How does a small protein hold a helical surface where greasy side chains sit beside lysines and polar groups? It has to fill the hydrophobic ground without stranding its own polar groups, and answer the positive charges without paying too much to strip away water. The target here is the bacterial Primase C-terminal 2 domain-containing protein, and the binder is a nanobody, a single antibody domain that reaches out mainly through three loops, CDR1 to CDR3. All structures and outcomes below are computed: a structure prediction model's confidence in the interface stands in for binding, and nothing was tested in the lab.

The target's sequence: MGKYGEVAVKAARYINECGDPRSAWEKASCEVFERGSSSQKKGCPKNAFLGLYGGKGKNATYAQAALAYLKANPNQNITADELWAIIMAGVHKAHNHQMDVVLSLYKEGLI

The starting nanobody's sequence: DVQLVESGGGLVQPGGSLRLSCAASESVSSDRFSAWYRQGPGEQRELVAVIFSEDDPNYADSVKGRFTISRDNAKNMVYLLMSNLRPEDTAVYYCNRDADAPWGQGTQVTVSS

Folding the sequences together gives this model.
Amino acid sequence: MGKYGEVAVKAARYINECGDPRSAWEKASCEVFERGSSSQKKGCPKNAFLGLYGGKGKNATYAQAALAYLKANPNQNITADELWAIIMAGVHKAHNHQMDVVLSLYKEGLI
Amino acid sequence: DVQLVESGGGLVQPGGSLRLSCAASESVSSDRFSAWYRQGPGEQRELVAVIFSEDDPNYADSVKGRFTISRDNAKNMVYLLMSNLRPEDTAVYYCNRDADAPWGQGTQVTVSS
Repeated sequence: MGKYGEVAVKAARYINECGDPRSAWEKASCEVFERGSSSQKKGCPKNAFLGLYGGKGKNATYAQAALAYLKANPNQNITADELWAIIMAGVHKAHNHQMDVVLSLYKEGLI
Repeated sequence: DVQLVESGGGLVQPGGSLRLSCAASESVSSDRFSAWYRQGPGEQRELVAVIFSEDDPNYADSVKGRFTISRDNAKNMVYLLMSNLRPEDTAVYYCNRDADAPWGQGTQVTVSS
């Protein structure tokens, strides 16, 4: 599990105590990365995470489509990069850890 | 939960065309993805087309240039226009617009060989 997957799992578990997914992500990302670092503030994985809990935007739609794919193909052994390639359907677009978030949460049964 | 009903499948000759429809039982947010999948016998379910926004559809290489996904959010409909069909396009086709929605029954497309 990569560091953004670790952040996502921690954040999901913090949602109730923090009161909302955005605050939970802030708390979790600051535990894994240095506060204020580029890694801690990276938007793509954050917005993918938020999309699984009602957030909007393009990264939210990527996360939802990925979750739908995983549910359609349970028991498939797939990496985050492979999942991204499937969702992008051959379109060349950089993967910025969005699928690390989705896949880690799915494997942990949190989504 | 939103129910999804696929229709428009059938038996068609190679090179033919079909238009598949996906109706949602209740309103689905327009800021969600819309996608078509297909599954042949003994195969995993393949993502063939997806819309993340109104201007950004993605297609699997196997269908690129032959299939067109579209949606009509006012009518809660998603469509798949399939042209120049080949025997390998034979499958049950499923739509999805919500990762939490149950899958529909699908619609069978059979391209005669």

Where does the starting nanobody touch? Residues are numbered sequentially along each chain. In the model, the binder's F33 (CDR1) and A99 (CDR3) lie along the target helix containing Q64, A65 and A68, while F52 (CDR2) sits among T61, Y62, A65, I87 and M88. The binder's D31 and D100 form salt bridges with the target's K56 and K71. Each step below tries one or more replacements on the best design so far, called the parent.

Assuming the F52I variant were built, would it beat the parent at binding the target? Probably not; it is predicted to fall far short. In CDR2, F52 touches the target's T61, Y62, A65, I87 and M88, whereas I52 keeps only T61, Y62 and I87. Isoleucine is greasy but smaller and has no aromatic ring, which probably leaves this pocket underfilled. The parent keeps F52.

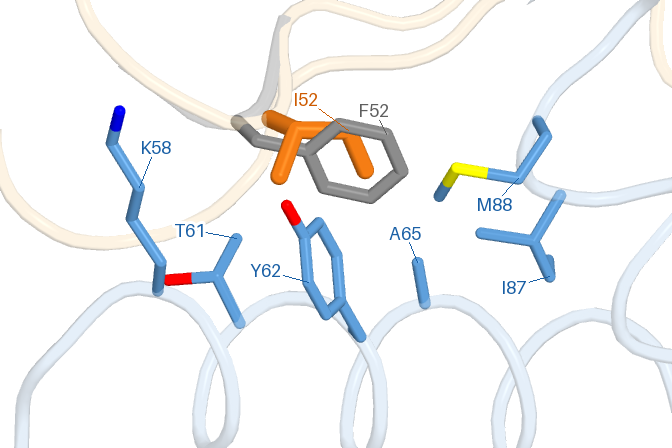
Close-up of F52I, with the old side chain gray, the new one orange, and target residues K58, T61, Y62, A65, I87 and M88 blue. The close-ups each come from a single predicted structure, whose polar contacts are dashed; the description keeps to bonds found in a majority of the models.

Does F33P render the binder less effective at binding the target? No, it is predicted to be more effective. In CDR1, F33 lies against the target's Q64, A65 and A68; P33 gives up A68 but meets T61. Elsewhere, the binder's Y37 gains a hydrogen bond to the backbone of Y69 and contact with A72, and N58 gains one to the backbone of I87. A compact proline may simply suit this spot better than a bulky ring. P33 joins the parent.

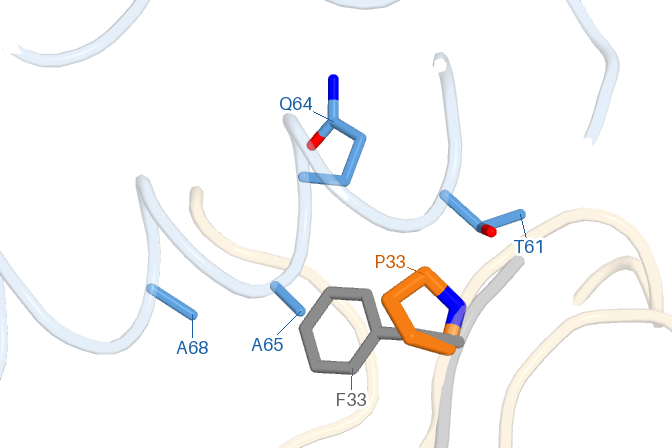
Close-up of F33P, with target residues T61, Q64, A65 and A68.

Is the F52L/Y59F/N96G variant worth synthesizing if the goal is tighter predicted binding? No, it probably binds far worse. In the parent, F52 fills the space by T61, Y62, I87 and M88, while Y59 (CDR2) and N96 (CDR3) only graze the target's A89 and A68. The model can't place this variant with confidence, so its contacts explain nothing. Losing the ring at 52 is a plausible cause, but the three changes came together. The parent stands.

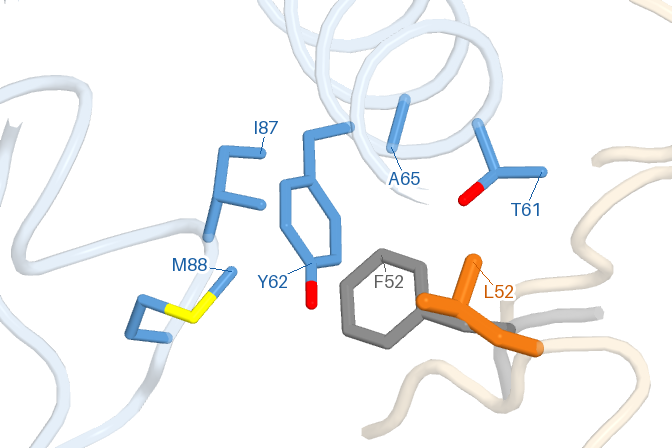
Close-up of F52L, laid onto the parent's pose, with target residues T61, Y62, A65, I87 and M88.

Tell me whether F52L/S53T/N96K leaves the binder binding the target better or worse than the parent. Much worse, by prediction. This time the pose is readable: L52 still meets the target's T61 and Y62 and also M88, but loses I87. T53 drops the light touch S53 had on T61, and K96 grazes A68 just as N96 did. Leucine is greasy yet lacks phenylalanine's flat ring, which may matter here, though the trio can't be separated. The parent is unchanged.

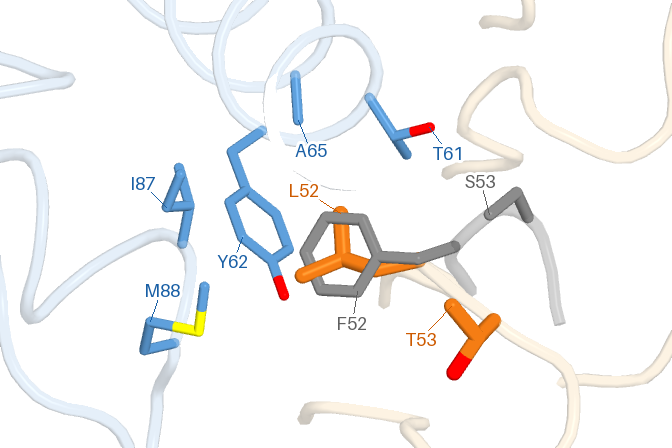
Close-up of F52L and S53T, with target residues T61, Y62, A65, I87 and M88.

Claim: the R32I/V50A/Y59D variant is a better binder than the parent. Agree or disagree? Disagree; it is expected to bind far worse. R32, in CDR1, rests on the target's Q64, while the CDR2 residues V50 and Y59 make only slight contact, V50 with A65 and I87, Y59 with A89. No reliable arrangement emerges for the variant. Trading a charged side chain for a greasy one, shrinking V50 and adding a negative charge at 59 could each do harm, and nothing here tells them apart. The parent stays.

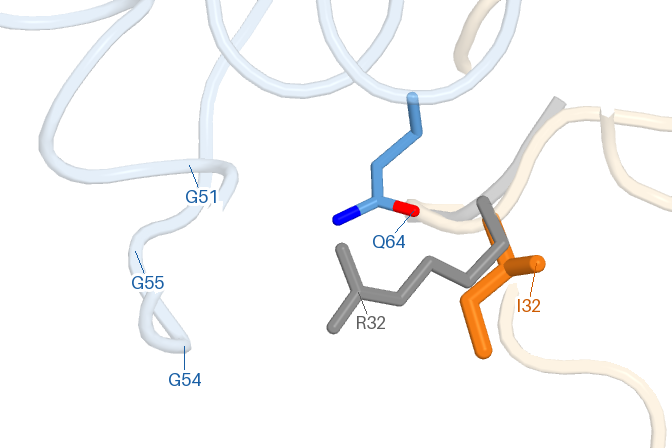
Close-up of R32I, laid onto the parent's pose, with target residues G51, G54, G55 and Q64.

Assuming the Y59F variant were built, would it beat the parent at binding the target? Probably not; the two are predicted to be about even. Y59 sits at the edge of CDR2 and just grazes the target's A89, and F59 does the same. The only thing removed is a hydroxyl group, which apparently contributes little. With no gain, the parent keeps Y59.

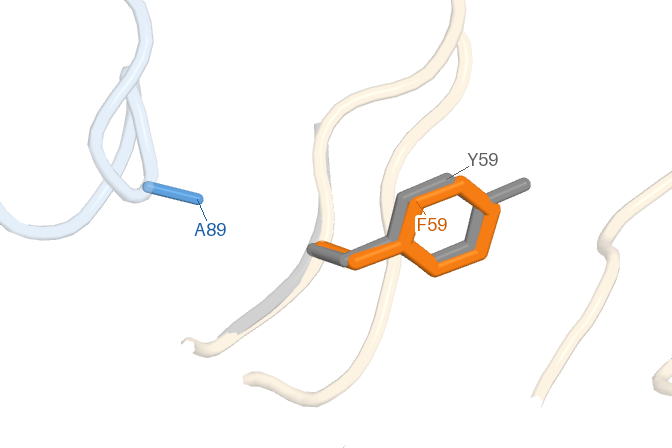
Close-up of Y59F, with target residue A89.

Does R32S render the binder less effective at binding the target? Yes, it is predicted to be less effective. R32 reaches from CDR1 to lie against the target's Q64; S32 makes no steady contact with the target at all. Serine is polar but much shorter, so the likeliest loss is simply reach. Because this is a single replacement, the drop belongs to position 32 alone. R32 remains in the parent.

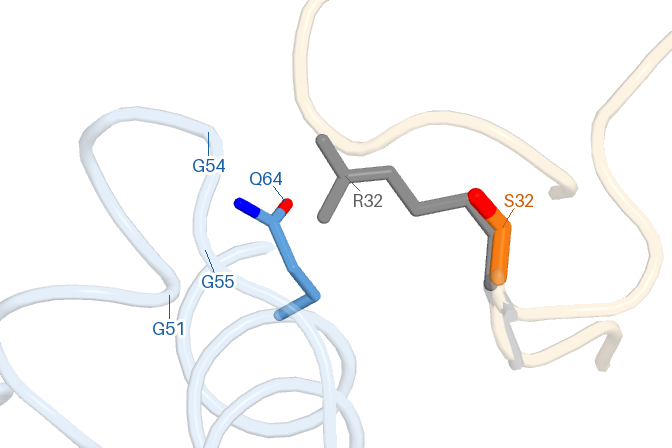
Close-up of R32S, with target residues G51, G54, G55 and Q64.

Is the D31N/F52V/A99D variant worth synthesizing if the goal is tighter predicted binding? No, the model expects far weaker binding. In the parent, D31 (CDR1) forms a salt bridge with the target's K56, F52 fills its greasy pocket, and A99 (CDR3) lies on L67 and A68. The replacements remove a charge, shrink the aromatic and set a charge against a greasy patch. Any of these could hurt, but the variant has no dependable pose to show which does. The parent holds.

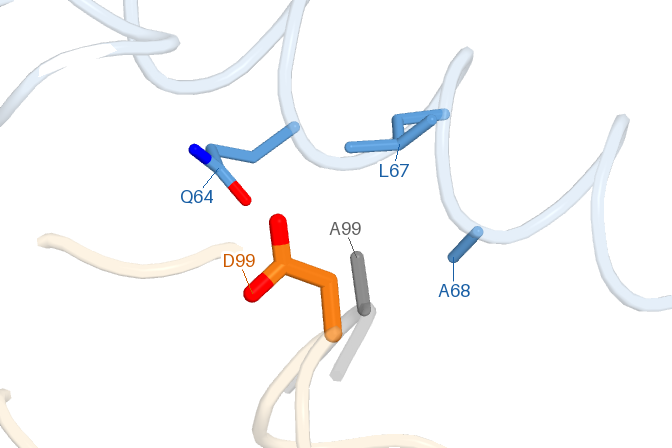
Close-up of A99D, laid onto the parent's pose, with target residues Q64, L67 and A68.

Tell me whether P33T/F52G/Y59F leaves the binder binding the target better or worse than the parent. Far worse, according to the model. P33 touches the target's T61, Q64 and A65, and F52 touches T61, Y62, I87 and M88; the variant's own contacts can't be read with any certainty. Y59F was neutral by itself, so suspicion falls on the other two. Glycine at 52 removes the whole side chain, a likely though unproven culprit. Nothing carries forward.

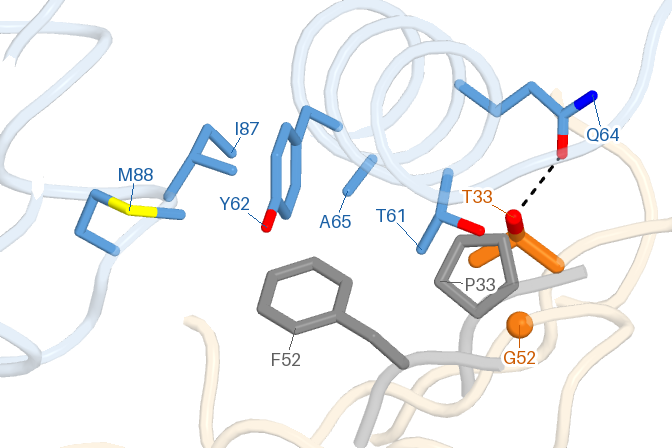
Close-up of P33T and F52G, with target residues T61, Y62, Q64, A65, I87 and M88.

Claim: the S53I/A99Y/D100N variant is a better binder than the parent. Agree or disagree? Disagree; predicted binding is about equal. Yet contacts increase: I53 lies on the target's G57, K58 and T61, where S53 only brushed T61, and Y99 adds Q64 and a backbone hydrogen bond to K71 while keeping L67 and A68. N100 replaces D100's salt bridge to K71 with a hydrogen bond. The binder's E54 gains contact with K58, but R32 loses Q64. Gains and losses may cancel; the contacts alone don't settle it. The parent is kept.

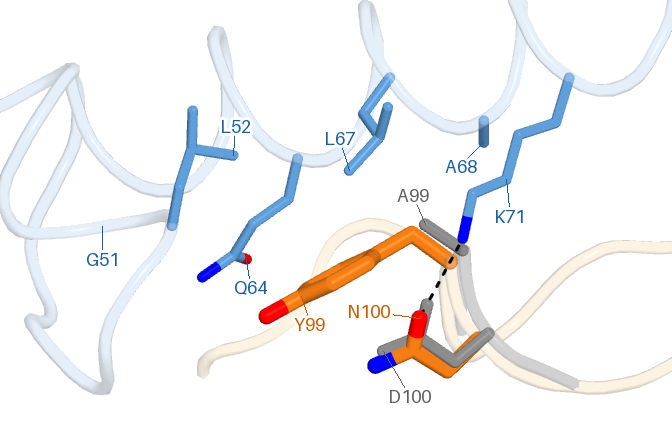
Close-up of A99Y and D100N, with target residues G51, L52, Q64, L67, A68 and K71.

Assuming the S34A/A99P/D100N variant were built, would it beat the parent at binding the target? Most likely, yes; it is predicted to bind better. A99 touches the target's L67 and A68; P99 adds Q64 and a backbone hydrogen bond to K71. N100 again has a hydrogen bond to K71 in place of D100's salt bridge, and position 34 in CDR1 makes no steady contact either way. Proline's compact, greasy surface may suit this part of the helix, though the credit can't be divided. A34, P99 and N100 all join the parent.

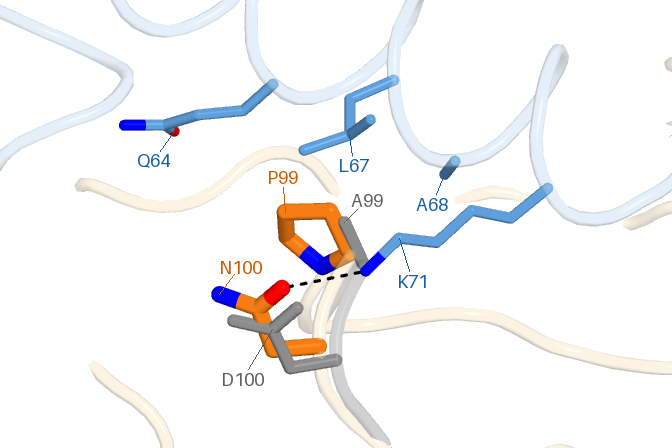
Close-up of A99P and D100N, with target residues Q64, L67, A68 and K71.

Does P33Y/V50K/N96L render the binder less effective at binding the target? Yes, far less effective in the prediction. P33 nestles against the target's T61, Q64 and A65, V50 lightly touches A65 and I87, and N96 brushes A68. The model settles on no trustworthy pose for the variant. A bulky ring at 33 and a charged lysine beside greasy residues at 50 are both plausible problems, but neither is isolated. The parent is untouched.

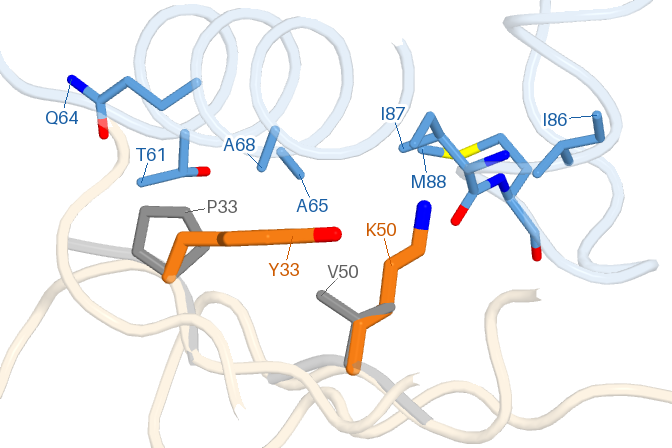
Close-up of P33Y and V50K, laid onto the parent's pose, with target residues T61, Q64, A65, A68, I86, I87 and M88.

Is the R32K/P57I/N58A variant worth synthesizing if the goal is tighter predicted binding? Yes, likely worth it; the computed result improves. K32 only grazes the target's Q64, where R32 rested on it. In CDR2, I57 now brushes V91, which P57 did not reach, and A58 stays on M88 but gives up N58's hydrogen bond to the M88 backbone. Meanwhile the binder's D56 gains contact and a hydrogen bond with Y62. A small, greasy alanine may suit M88 well, but the three changes share the credit. All three join the parent.

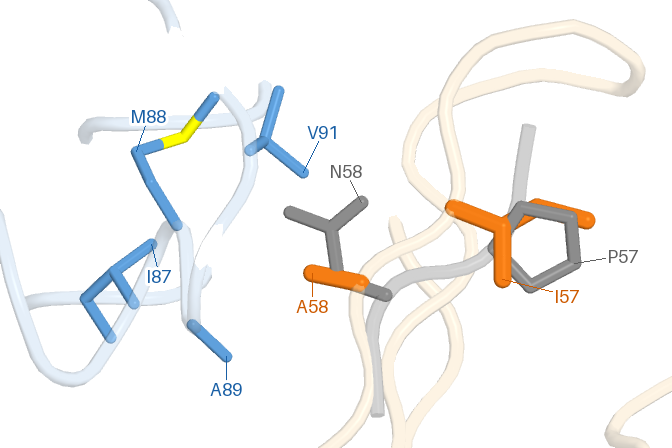
Close-up of N58A and P57I, with target residues I87, M88, A89 and V91.

Tell me whether F52S/D56E/N96W leaves the binder binding the target better or worse than the parent. Much worse, the model suggests. F52 spans the target's T61, Y62, A65, I87 and M88, D56 hydrogen-bonds to Y62, and N96 skims A68. With the replacements in place, no contact can be assigned confidently. Small, polar serine is a poor match for a greasy pocket, which may account for much of the loss, although the longer E56 and bulky W96 are confounded with it. The parent remains.

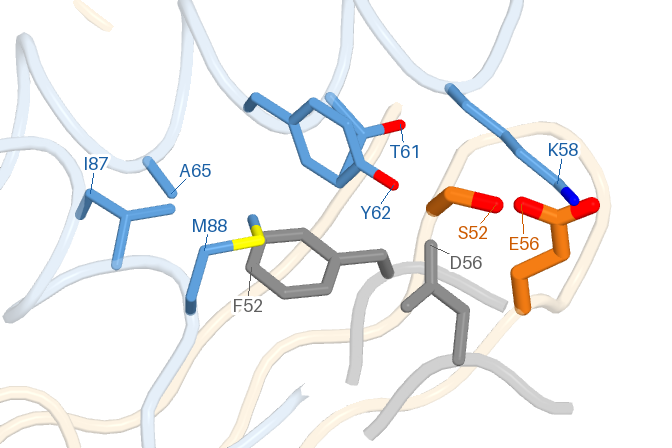
Close-up of F52S and D56E, with target residues K58, T61, Y62, A65, I87 and M88.

Claim: the F52I/Y59L/P99I variant is a better binder than the parent. Agree or disagree? Disagree; it is predicted to bind far worse. F52 fills its pocket, Y59 grazes the target's A89, and P99 touches Q64, L67 and A68 with a backbone hydrogen bond to K71. The variant's pose is too uncertain to compare. F52I was already costly by itself, so it probably weighs heavily here too; the effects of L59 and I99 stay unknown. The parent is retained.

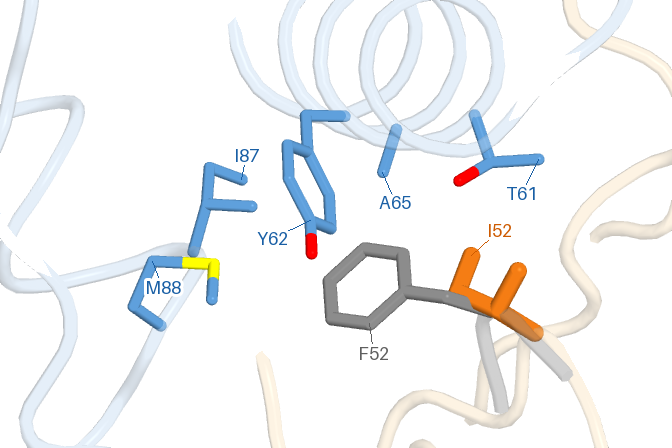
Close-up of F52I, laid onto the parent's pose, with target residues T61, Y62, A65, I87 and M88.

Assuming the K32A/F52L/A58N variant were built, would it beat the parent at binding the target? Probably not; it is predicted to fall short. L52 keeps the target's T61, Y62, I87 and M88, losing only A65. N58 gains hydrogen bonds to the backbones of I87 and M88 and touches A89 as well as M88. A32 merely brushes T61 and Q64, as K32 did Q64. D31 gains a backbone hydrogen bond to T61 but loses its packing on K56, L47 loses I87, and D56 loses its hydrogen bond to Y62. Those losses, with the missing ring at 52, may outweigh the gains. The parent stands.

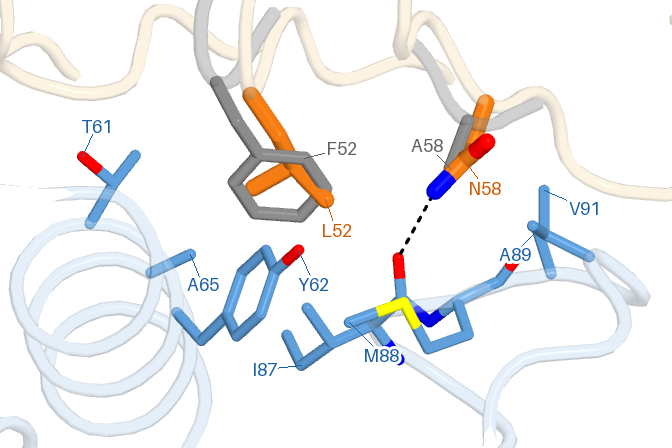
Close-up of F52L and A58N, with target residues T61, Y62, A65, I87, M88, A89 and V91.

Does D31Q/P33H/D56G render the binder less effective at binding the target? Yes, much less effective by prediction. D31 pairs with the target's K56, P33 sits on T61, Q64 and A65, and D56 hydrogen-bonds to Y62. Glutamine has no charge to offer the lysine, and glycine has no side chain to offer the tyrosine, so both partnerships are probably weakened. The variant's pose is unreliable, however, and the share due to each change is unknown. The parent is unaltered.

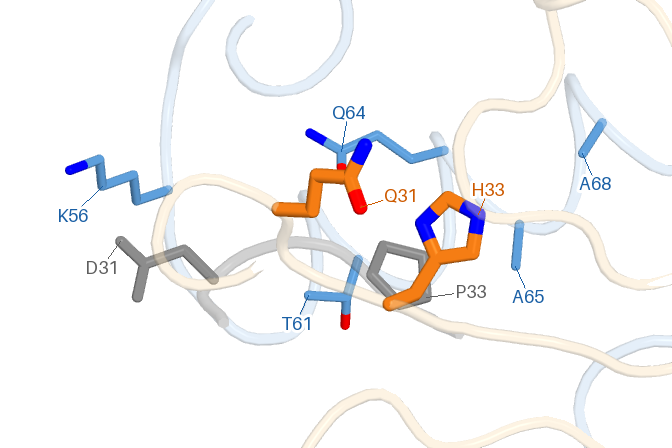
Close-up of P33H and D31Q, laid onto the parent's pose, with target residues K56, T61, Q64, A65 and A68.

Is the P33N/Y59L/N100Y variant worth synthesizing if the goal is tighter predicted binding? No, it probably binds far worse. N33 gains a hydrogen bond to the backbone of the target's T61 and still touches T61 and A65, but loses Q64. L59 grazes A89 as Y59 did. Y100 gives up the hydrogen bond to K71 for one to the backbone of L52, plus contact with L67, and the binder's D56 loses its packing on Y62. Losing the polar partner for K71 may contribute, but the contacts don't fully explain so large a drop. The parent is carried through unchanged.

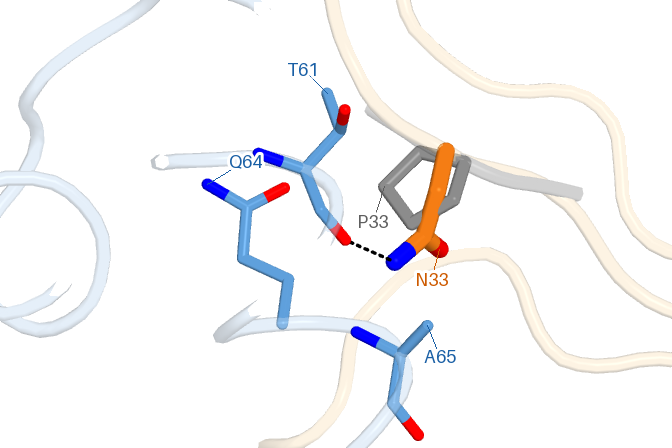
Close-up of P33N, with target residues T61, Q64 and A65.

Which design comes out on top? It is the parent carrying R32K, F33P, S34A, P57I, N58A, A99P and D100N, predicted to bind far better than the starting nanobody.

The best design's sequence: DVQLVESGGGLVQPGGSLRLSCAASESVSSDKPAAWYRQGPGEQRELVAVIFSEDDIAYADSVKGRFTISRDNAKNMVYLLMSNLRPEDTAVYYCNRDPNAPWGQGTQVTVSS

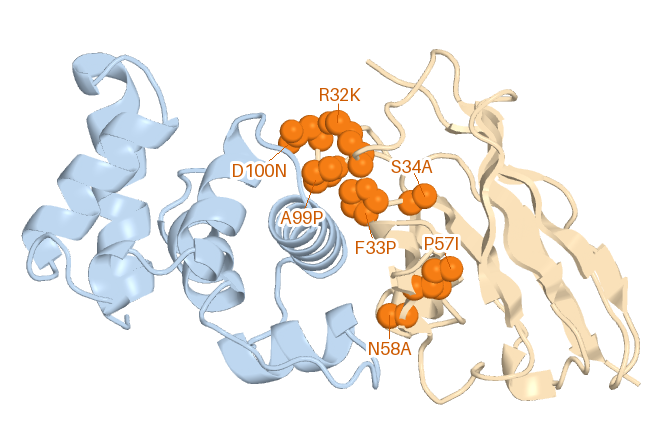
The whole final complex, with the target pale blue, the binder pale orange, and the side chains that differ from the start shown as orange spheres.

What, then, does this target want from a binder? The predictions most clearly favor phenylalanine at 52, against T61, Y62, A65, I87 and M88. Isoleucine alone is far worse there, and every set that puts leucine, isoleucine, valine, glycine or serine in its place also loses. At 33, they favor compact proline over phenylalanine; threonine, tyrosine, histidine and asparagine appear only in losing sets, so their own effects are less certain.

What about the polar and charged positions? Keeping aspartate at 31, opposite K56, looks prudent, since both sets that neutralize it fail, though neither isolates it. Aspartate at 56, facing Y62, deserves the same caution. For K71, asparagine at 100 is compatible with improvement, so a full salt bridge doesn't appear essential. At 32, arginine is favored over serine, and lysine is acceptable within a winning set.

And the remaining positions? Proline at 99 and alanine at 58 belong to winning sets, so they are reasonable but unproven choices by themselves. The hydroxyl of Y59 seems dispensable. What the predictions advise against is trimming the aromatic at 52, or assuming that more contacts mean better predicted binding: one variant gained several and only drew level.